# Refining an antibody Fv against a ParE-like toxin domain

The starting design is an antibody Fv that sits with both chains on a Bacillota protein containing a ParE-like domain of the type II toxin-antitoxin family.

Target sequence: MNRQVPLKLEILPRAKRFFKSIRRDKELSQKFQKQIKNLQLNPSLGTLKSGDLGGVFSMDIRHNKVEYELAYCVEQLEDGKILLIILAGTRENFYNELKTYMKTTTRLKRH

Starting design: VH: EVQLQESGTELVKPGASVKISCKASGYTFTDYFMHWVKQRPEQGLEWIGYISPKSGKTKYNEKFKVKATLTADQSSSTAYMQLNSLTSEDSAVYFCKRWYLGYGIDEYWGQGTTLTVSS VL: DIELTQSPSSLSASLGGKVTITCKASQDVQNFLGWYQHKPGKGPRLLIHYAKLLEPGIPSRFRGSGSGRDYSFSISNLEGGDIATYYCLQYGSGYTFGGGTKLEIK

Structure prediction before any mutation:
């Protein structure tokens, strides 16, 4: 196959809030935007998690000596797959926050 | 407990049609896609298609697009697959499968329906 | 549609041994690849998804690896209960099963 179609994108509310919080840092915002565009073309670029987070991917983004994390998955919906951005933030306590958010947000409940 | 109960074994003549059922229990039927898989001993497993019971939308493997028709009845929590213009190539075991792909993979299989097409 | 070439179509091995099965895709499936075990009279059982992630309850002697178009599956310390047919499945673009590998244990 000689062409790539980007996955449709959905961003969960806590991740949207993070992106709004960094909007004044144009370089950091552009780093996240670029990585998300890359993931829409190839979601396997991130690191696949295991255990309680099986099926979730993560990606590190470095900016001004700070480590940021991006958590996402690929979800099969009726019209195809989407890139689902679950959470973004600094590395400190990120994965504990991610586990809590995934248990409490209604968007990730399988009903 | 999630259970998928398929209809029983069928013996049918070439040229006929058959409708295989898959009754779901133990979960909200409309929340998950139902997939169908064909199994033959020499040819292995083949993906037929899926249906969204909520919307009725379907997607088919191109090989089965004319052969198979997928439907779902929300009131009985039952998915159906109709196979038309049966030939000996349609003799197989047919599975329904509830499958979720996202932040994990979650799947459940029916017990299989054996279809024999003989003259 | 994506084609999967699974090799070998059959193999025979000894108890306690190791076998390796390969699956080559006609295009990059971006690690959206699973491995199934199928025994007669039972439905298929998912062992591995995303190329290398073991399902809960599956022993670590089952292992998956690979990326892009080229994927491998191995079983170490073979037991009698491993007699089955094994399939890869790509779910990156549509859904395609490999042709299967029938495993015999002597």
């Amino acid at each position: 196959m000689n062409r790539q179609v980007p996955l449709k994108l959905e961003i969960l509310p806590r991740a949207k809030r993070f992106f709004k919080s960094i909007r004044r840092d144009k370089e950091l915002s552009q780093k996240f935007q670029k990585q998300i565009k890359n993931l829409q073309l190839n979601p396997s670029l991130g690191t696949l998690k295991s255990g309680d987070l099986g099926g979730v991917f993560s990606m590190d983004i470095r900016h001004n000596k700070v480590e940021y994390e991006l958590a996402y998955c690929v979800e099969q919906l009726e019209d195809g797959k989407i890139l689902l951005i679950i959470l973004a933030g600094t590395r400190e306590n990120f994965y504990n926050e991610l586990k809590t958010y995934m248990k409490t947000t209604t968007r990730l409940k399988r009903h | 407990e999630v259970q998928l109960q398929e209809s029983g074994t069928e013996l049918v003549k070439p040229g006929a049609s058959v409708k295989i059922s898959c009754k779901a229990s133990g979960y909200t039927f409309t929340d998950y896609f139902m997939h169908w898989v064909k199994q033959r001993p020499e040819q292995g497993l083949e993906w037929i298609g899926y249906i969204s019971p909520k919307s009725g939308k379907t997607k088919y493997n191109e090989k089965f697009k004319v052969k198979a028709t997928l439907t779902a009845d929300q009131s009985s929590s039952t998915a159906y697959m109709q196979l038309n213009s049966l030939t000996s190539e349609d003799s197989a075991v047919y599975f329904c499968k509830r499958w979720y792909l996202g932040y994990g993979i979650d799947e459940y299989w029916g017990q299989g329906t054996t279809l024999t097409v003989s003259s | 549609d994506i084609e999967l070439t699974q090799s070998p179509s059959s193999l025979s091995a000894s108890l306690g041994g190791k076998v390796t099965i390969t699956c080559k895709a006609s295009q990059d499936v971006q690690n959206f690849l699973g491995w199934y075990q199928h025994k007669p009279g039972k439905g298929p059982r998912l062992l591995i998804h995303y190329a290398k992630l073991l399902e809960p309850g599956i022993p670590s002697r089952f292992r998956g690896s690979g990326s892009g178009r080229d994927y491998s599956f191995s079983i170490s310390n073979l037991e009698g209960g491993d007699i089955a047919t094994y399939y890869c499945l790509q779910y990156g673009s549509g859904y395609t099963f490999g042709g299967g590998t029938k495993l015999e244990i002597k």

Every structure and outcome here is a computed prediction, and none has been checked in the laboratory. Binder residues carry H: for the heavy chain or L: for the light chain, and unprefixed residues belong to the target. Numbering runs sequentially along each chain, without an antibody scheme.

The heavy chain covers the strand and loop from Cys73 to Asp79. H:Phe33 lies across Gln76, Leu77 and Glu78, while CDR-H2 hydrogen-bonds to Glu78. In CDR-H3, H:Leu101 pairs its backbone with that of Gln76, and H:Tyr103 nestles against Cys73, Met102, Leu108 and Arg110. The light chain covers Leu41 to Ser44 and a patch around Leu48 and Phe57. Each variant is built on the incumbent, the best design so far, and compared with it.

Variant 1. Tryptophan goes in place of H:Tyr100, which hydrogen-bonds to Glu75 and rests on Arg110, and arginine in place of L:Lys52, which has no lasting contact. After these edits, the binder is predicted to bind more loosely, so neither is kept. The tryptophan leans on His111, and the arginine only grazes Leu48. Losing the bond to Glu75 may be the cost.

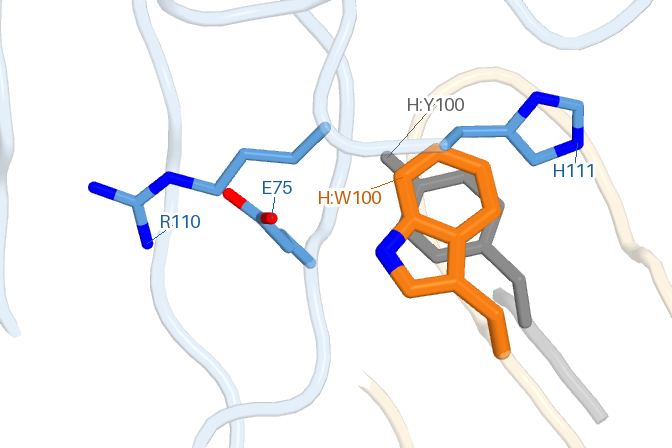
Tryptophan in place of H:Tyr100 near Glu75, Arg110 and His111, with the old side chain gray, the new one orange and target residues blue. In every panel, a dashed line is a polar contact in that particular model; some don't hold up in repeat predictions, and the text doesn't count them.

Variant 2. Arginine in place of L:Lys52 is now paired with asparagine in place of L:Gly92, which brushes Lys81. The pair is predicted to match the incumbent, which stays. L:Asn92 hydrogen-bonds to Lys81 through its backbone, to no evident benefit. The arginine appears harmless here, suggesting that tryptophan caused the previous loss.

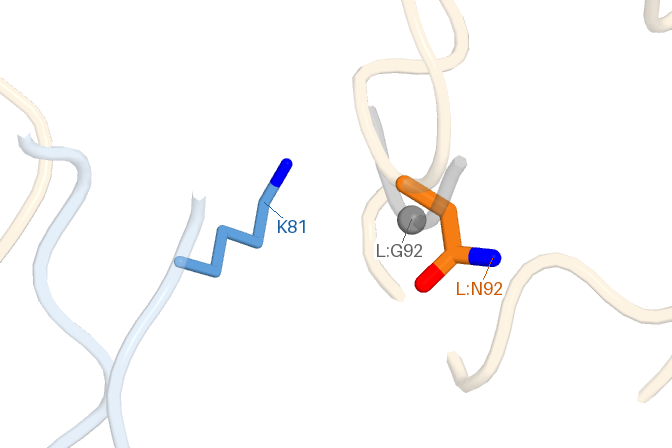
Asparagine in place of L:Gly92, beside Lys81.

Variant 3. Tryptophan in place of H:Tyr100 comes with alanine in place of H:Gly102, which skims Gly55 and Cys73 through Glu75. The combination is predicted to be strongly unfavorable for binding and is dropped. The tryptophan rests on Arg110, and the alanine pairs its backbone with Val74. However, H:Leu101 loses Gln76 and H:Tyr103 loses Met102. Even an added methyl group may displace this loop.

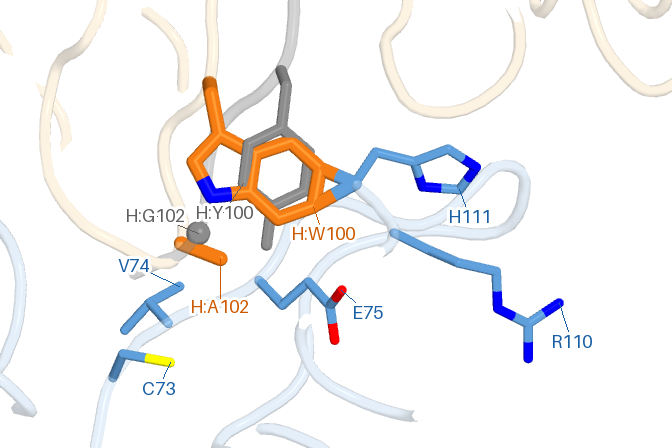
Alanine in place of H:Gly102 and tryptophan in place of H:Tyr100, near Val74, Glu75 and Arg110.

Variant 4. Tryptophan in place of H:Tyr100, the partner of Glu75 and Arg110, is joined by arginine in place of H:Gly104, which lightly touches Gly54 and Gly55. The binder is now predicted to bind tighter, and both edits enter the incumbent. H:Trp100 lies against Glu75 and His111, while H:Arg104 merely brushes Gly54. Since tryptophan fared poorly in other company, the arginine probably matters, although its contacts do not show why.

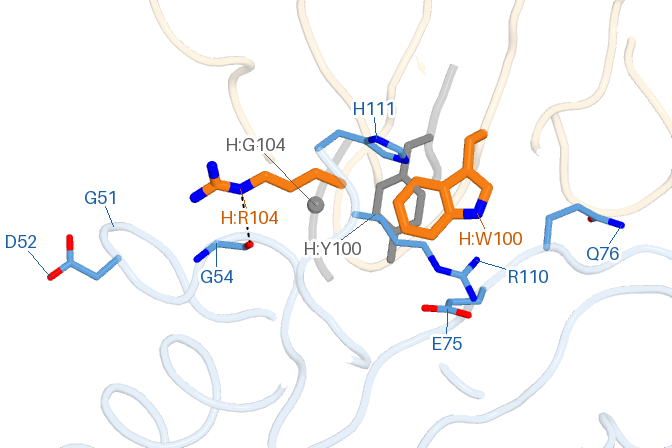
Tryptophan in place of H:Tyr100 and arginine in place of H:Gly104, with Asp52, Gly54, Glu75 and His111.

Variant 5. Asparagine goes in place of H:Tyr32, which rests on His111, and tryptophan in place of H:Gly102, which skims Val74 and Glu75. This set is predicted to fall far short of the incumbent and is discarded. The asparagine finds no partner. The tryptophan reaches Cys73, Glu75 and Leu108, but the backbone bond from H:Leu101 to Gln76 and the contact of H:Tyr103 with Met102 disappear, as they did with alanine. Crowding seems likely.

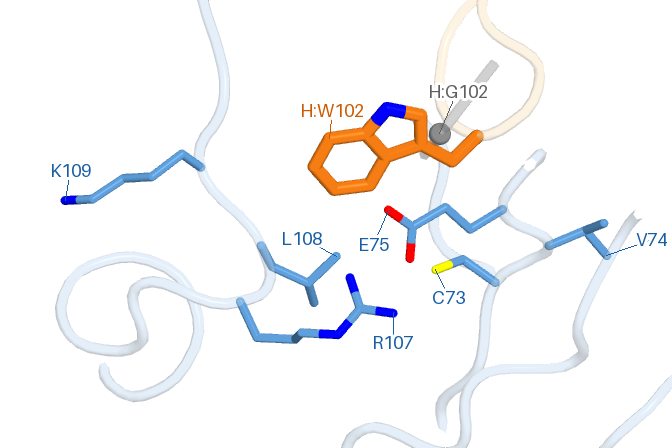
Tryptophan in place of H:Gly102, among Cys73, Glu75 and Leu108.

Variant 6. The heavy chain takes arginine in place of H:Ser55, which hydrogen-bonds to Glu78, and glutamate in place of H:Trp100, which lies on Glu75 and His111. The light chain takes asparagine in place of L:Tyr50, which covers Leu48, Gly55 and Phe57, and aspartate in place of L:Leu53, which touches Leu48 and Gly54. The edits are predicted to be very unfavorable and are not kept. H:Arg55 forms a salt bridge with Glu78, as does H:Glu100 with Arg110, but L:Asn50 scarcely reaches Phe57 and H:Leu101 loses Gln76. Exposed charge pairs probably cannot repay lost hydrophobic cover and backbone pairing.

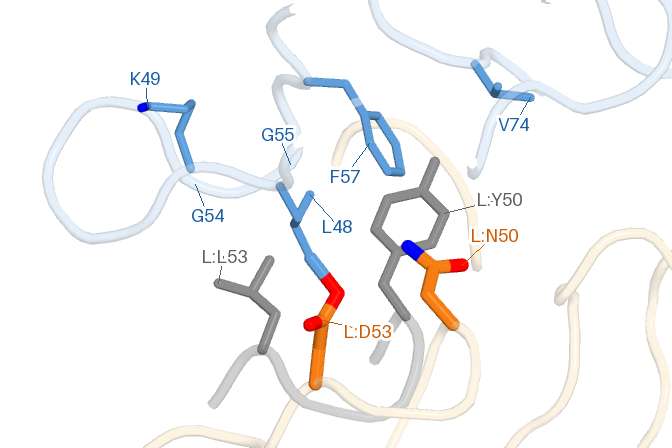
Aspartate in place of L:Leu53 and asparagine in place of L:Tyr50, near Leu48, Gly55 and Phe57.

Variant 7. Asparagine goes in place of H:Leu101, which pairs with Gln76 and touches Lys81, and tryptophan in place of H:Gly102, beside Val74 and Glu75. After these edits, the binder is expected to bind far more loosely, and the incumbent stands. The tryptophan spreads over Val74 to Gln76 while the asparagine loses contact. Bulk next to this strand again appears to disrupt the pairing.

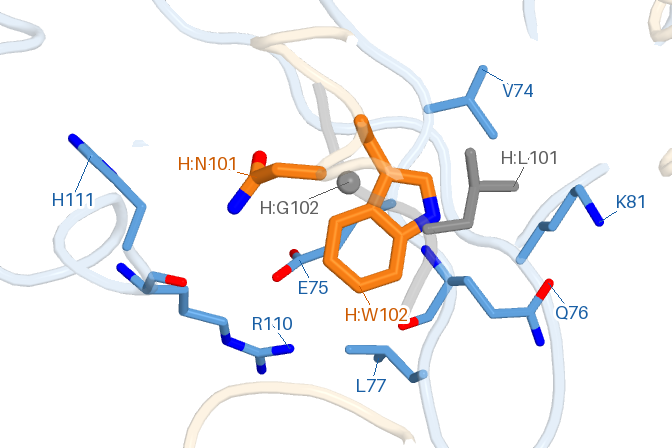
Tryptophan in place of H:Gly102 and asparagine in place of H:Leu101, along Val74, Glu75 and Gln76.

Variant 8. Leucine in place of L:Asn31, which rests on Ser44, accompanies arginine in place of the unengaged L:Lys52 and asparagine in place of L:Gly92, whose backbone now bonds to Lys81. The set is predicted to outperform the incumbent, and all three edits carry forward. L:Leu31 stays on Ser44, L:Arg52 settles against Leu48, and L:Asn92 keeps the backbone bond. The latter two edits looked neutral earlier, so leucine may contribute through nonpolar packing, though it is never tried alone.

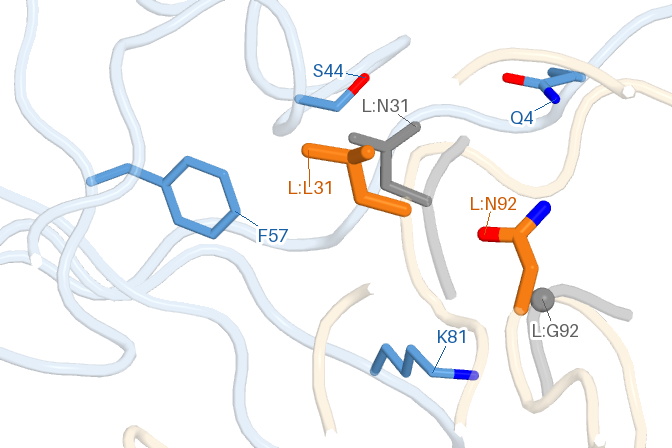
Asparagine in place of L:Gly92 and leucine in place of L:Asn31, with Lys81, Ser44 and Phe57.

Variant 9. Methionine goes in place of H:Tyr103, which sits against Cys73, Met102 and Leu108. With it come histidine in place of L:Leu31, on Ser44, and tryptophan in place of L:Leu53, on Leu48, Ser50 and Gly54. The set is predicted to be highly unfavorable for binding and is dropped. The methionine shifts toward Leu84 and Ile86, the histidine hydrogen-bonds to Ser44, and the tryptophan meets Thr47 and Leu48. Unedited contacts with Glu75, Asn42 and Gly55 vanish, suggesting a poorer overall fit.

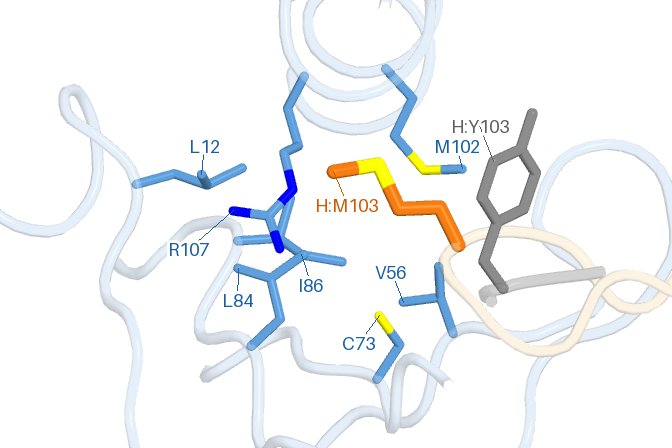
Methionine in place of H:Tyr103, among Cys73, Leu84, Ile86 and Met102.

Variant 10. CDR-H1 takes phenylalanine in place of H:Tyr32, which brushes Arg110 and His111, and glutamate in place of H:Phe33, which spans Gln76 to Glu78. CDR-H3 takes serine in place of H:Leu101, the partner of Gln76, and glutamate in place of H:Tyr103, beside Met102. The binder is predicted to bind much more loosely, and the edits are discarded. No reliable pose emerges, so contacts cannot be assigned. Plausibly, acids suit neither the surface near Glu78 nor the hydrophobic patch around Met102.

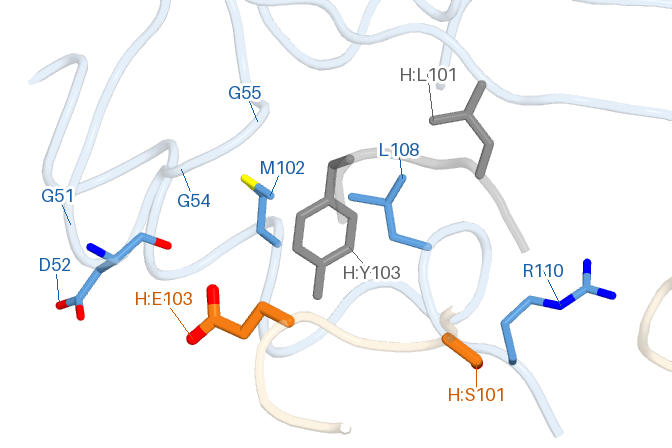
Glutamate in place of H:Tyr103 and serine in place of H:Leu101, laid onto the incumbent's pose with Met102, Leu108 and Arg110.

Variant 11. Glutamine goes in place of H:Asp31 and leucine in place of H:Tyr32, both in light contact with His111. Serine goes in place of H:Leu101, on Gln76 and Lys81, and isoleucine in place of L:Arg52, on Leu48. The set is predicted to perform about like the incumbent, which stays. The glutamine rests on His111, the leucine disengages, and the isoleucine keeps Leu48. H:Ser101 preserves the backbone bond to Gln76, suggesting that this bond matters more than the leucine side chain.

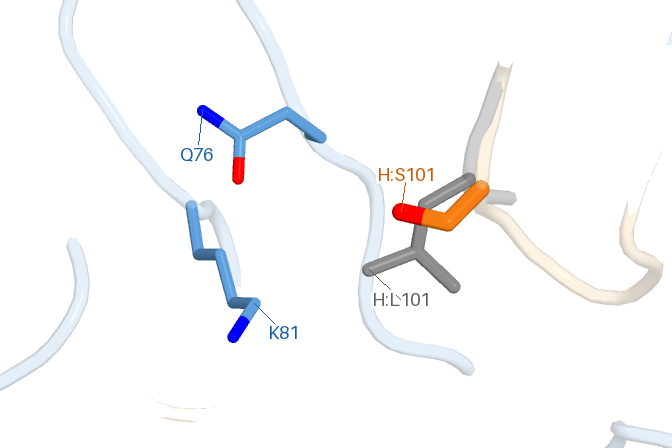
Serine in place of H:Leu101, beside Gln76 and Lys81.

Variant 12. Valine in place of H:Leu101, on Gln76 and Lys81, comes with histidine in place of L:Gln30, which hydrogen-bonds to Gln4 and the Leu41 backbone. Glutamine goes in place of both L:Leu53, on the Leu48 patch, and L:Tyr91, whose backbone bonds to Lys81. These edits are predicted to be unfavorable and are not kept. The backbone bonds to Gln76 and Lys81 survive, and L:Gln53 adds a bond to Gly55. L:His30, however, only rests on Asn42, and its missing hydrogen bonds may explain part of the loss.

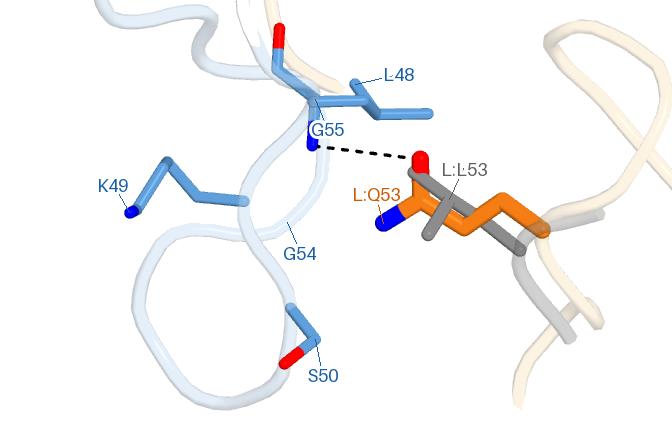
Glutamine in place of L:Leu53, near Leu48, Ser50, Gly54 and Gly55.

Variant 13. Leucine goes in place of H:Tyr103, against Cys73, Met102 and Leu108, and tryptophan in place of L:Leu31, on Ser44. After these edits, the binder is expected to bind more loosely, so the incumbent remains. The tryptophan extends to Phe57, but H:Leu103 misses Leu108, H:Trp100 leaves Glu75, and L:Arg52 leaves Leu48. Hydrophobicity may not suffice without tyrosine's reach.

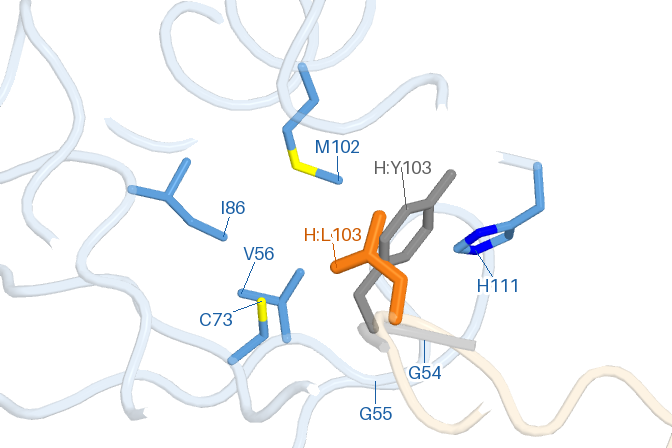
Leucine in place of H:Tyr103, near Val56, Cys73 and Met102.

Variant 14. Methionine goes in place of H:Phe33, across Gln76 to Glu78, and histidine in place of H:Trp100, on Glu75. Tyrosine goes in place of L:Leu31, on Ser44, and threonine in place of L:Tyr95, which grazes Gln76. This set is predicted to underperform the incumbent and is dropped. The histidine hydrogen-bonds to Glu75 and the tyrosine keeps Ser44, but the methionine holds only Glu78 and the threonine touches nothing steadily. L:Gln30 also loses its bond to Leu41. Thinner cover around Gln76 may contribute.

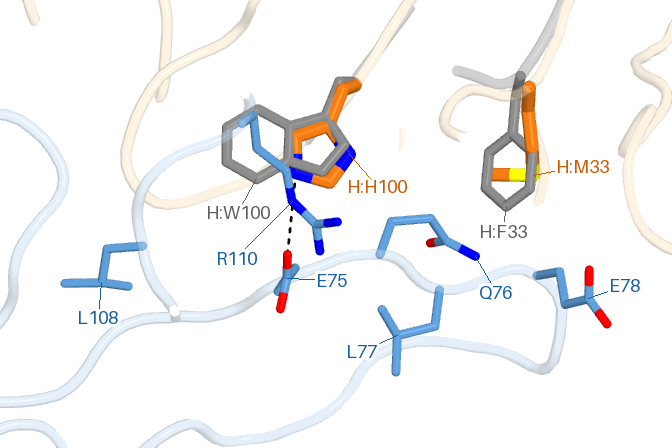
Methionine in place of H:Phe33 and histidine in place of H:Trp100, along Glu75 to Glu78.

Variant 15. Proline goes in place of H:Phe33 and threonine in place of H:Trp100, rings that together cover Glu75 to Glu78. They come with phenylalanine in place of H:Tyr103, on Cys73, Met102 and Leu108, and methionine in place of L:Leu31, on Ser44. The combination is predicted to be strongly unfavorable and is discarded. The methionine keeps Ser44, but proline and threonine both lose contact, and H:Phe103 trades Cys73 and Leu108 for Val56. The small side chains probably leave the strand poorly covered.

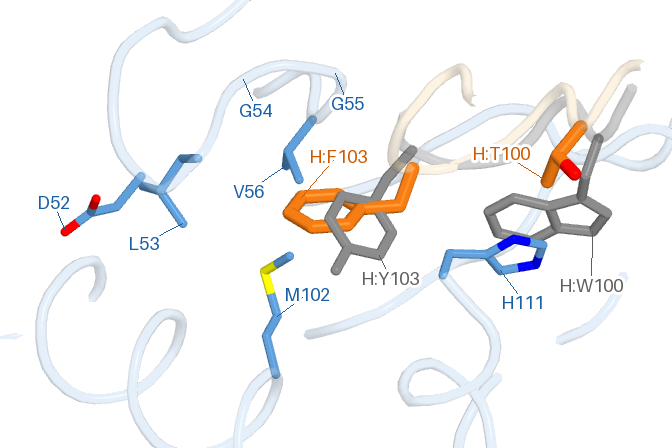
Phenylalanine in place of H:Tyr103 and threonine in place of H:Trp100, with Val56, Met102 and His111.

Variant 16. Tyrosine goes in place of H:Lys57, which forms a salt bridge with Asp79. The light chain takes isoleucine in place of L:Val29 and leucine in place of L:Gly94, both without lasting contacts, and asparagine in place of L:Ser93, which brushes Lys81. The binder is now predicted to bind tighter, and all four edits join the incumbent. H:Tyr57 lies over Glu78 and Asp79, and H:Tyr50 also settles onto Glu78. The light-chain edits add no contacts. Aromatic cover may suit this loop better than an exposed salt bridge, although subtler light-chain effects cannot be excluded.

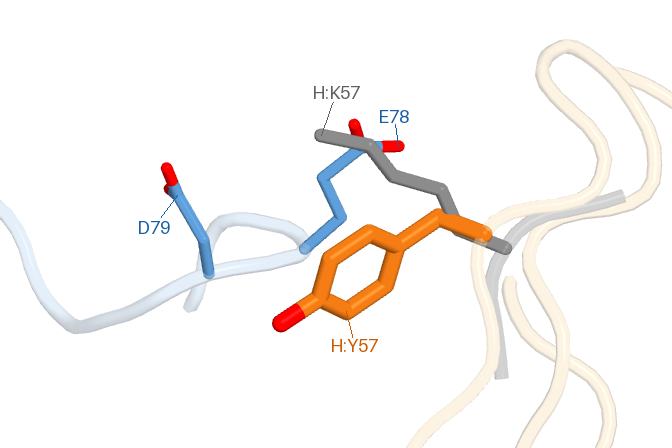
Tyrosine in place of H:Lys57, beside Glu78 and Asp79.

Variant 17. Arginine goes in place of H:Tyr57, over Glu78 and Asp79, asparagine in place of H:Trp100, now on Arg110, and valine in place of L:Leu53, on Leu48, Ser50 and Gly54. The set is predicted to trail the incumbent badly and is not kept. The arginine restores the salt bridge, but H:Tyr50 loses Glu78, the asparagine only grazes His111, and the valine misses Ser50. Charge pairing again seems a poor exchange for packing.

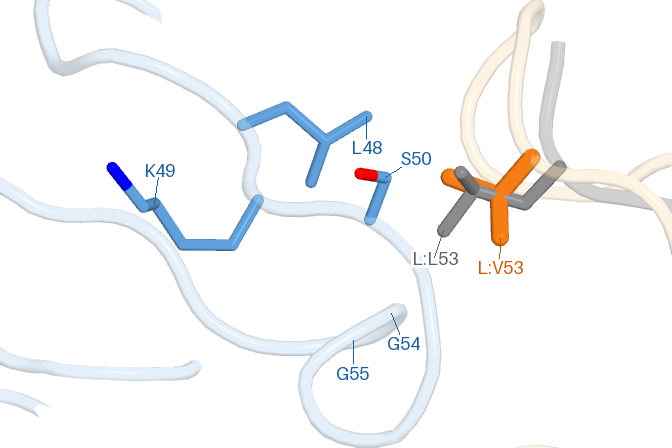
Valine in place of L:Leu53, near Leu48, Ser50 and Gly54.

Variant 18. Arginine goes in place of H:Leu101, the backbone partner of Gln76, and glutamate in place of H:Asp106, which brushes His111. The pair is predicted to be unfavorable for binding and is dropped. The glutamate disengages. The arginine forms a salt bridge with Glu75 but gives up Gln76 and approaches Arg107 and Arg110. Repulsion and the lost backbone bond probably outweigh the new bridge.

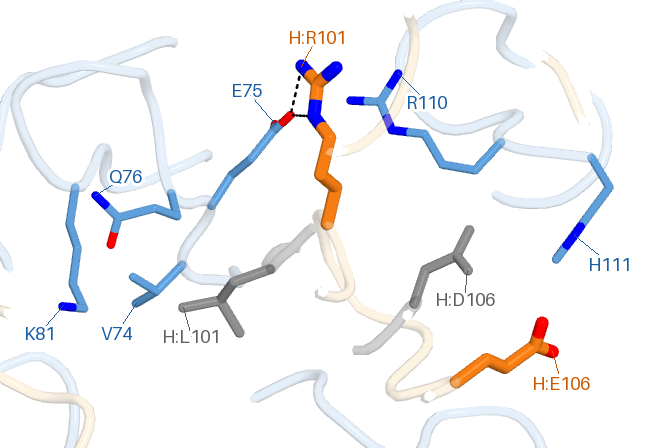
Arginine in place of H:Leu101 and glutamate in place of H:Asp106, with Glu75, Gln76 and Arg110.

The best design overall is variant 16, which also carries the edits of variants 4 and 8. It is predicted to bind far better than the start, with a confidently modelled interface.

Final design: VH: EVQLQESGTELVKPGASVKISCKASGYTFTDYFMHWVKQRPEQGLEWIGYISPKSGYTKYNEKFKVKATLTADQSSSTAYMQLNSLTSEDSAVYFCKRWWLGYRIDEYWGQGTTLTVSS VL: DIELTQSPSSLSASLGGKVTITCKASQDIQLFLGWYQHKPGKGPRLLIHYARLLEPGIPSRFRGSGSGRDYSFSISNLEGGDIATYYCLQYNNLYTFGGGTKLEIK

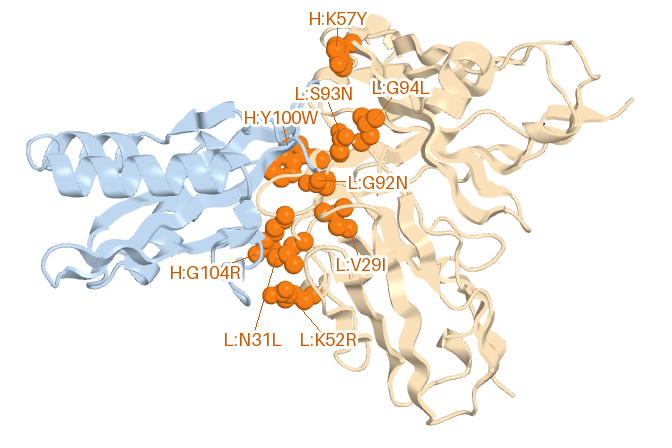
The whole final complex, with the target pale blue, the binder pale orange and side chains that differ from the start as orange spheres.

Because the edits come in groups, the lessons for single positions are inferences. The predictions favor a CDR-H3 that keeps H:Leu101 paired with the Gln76 backbone, glycine at H:102, and tyrosine at H:103 against Cys73, Met102 and Leu108. H:Trp100 is favored in company with H:Arg104. Around Gln76 to Asp79, the target appears to want the aromatic rings of H:Phe33, H:Tyr50 and H:Tyr57, with H:Ser52 and H:Ser55 hydrogen-bonding to Glu78.

On the light chain, the predictions favor L:Gln30 bonding to Leu41, leucine at L:31 on Ser44, and L:Tyr50 and L:Leu53 over the Leu48 patch. H:31, H:32 and L:52 look more forgiving. The models argue against enlarging H:Gly102, placing positive charge at H:101 near Arg107 and Arg110, and trading well-packed rings for small side chains or exposed salt bridges.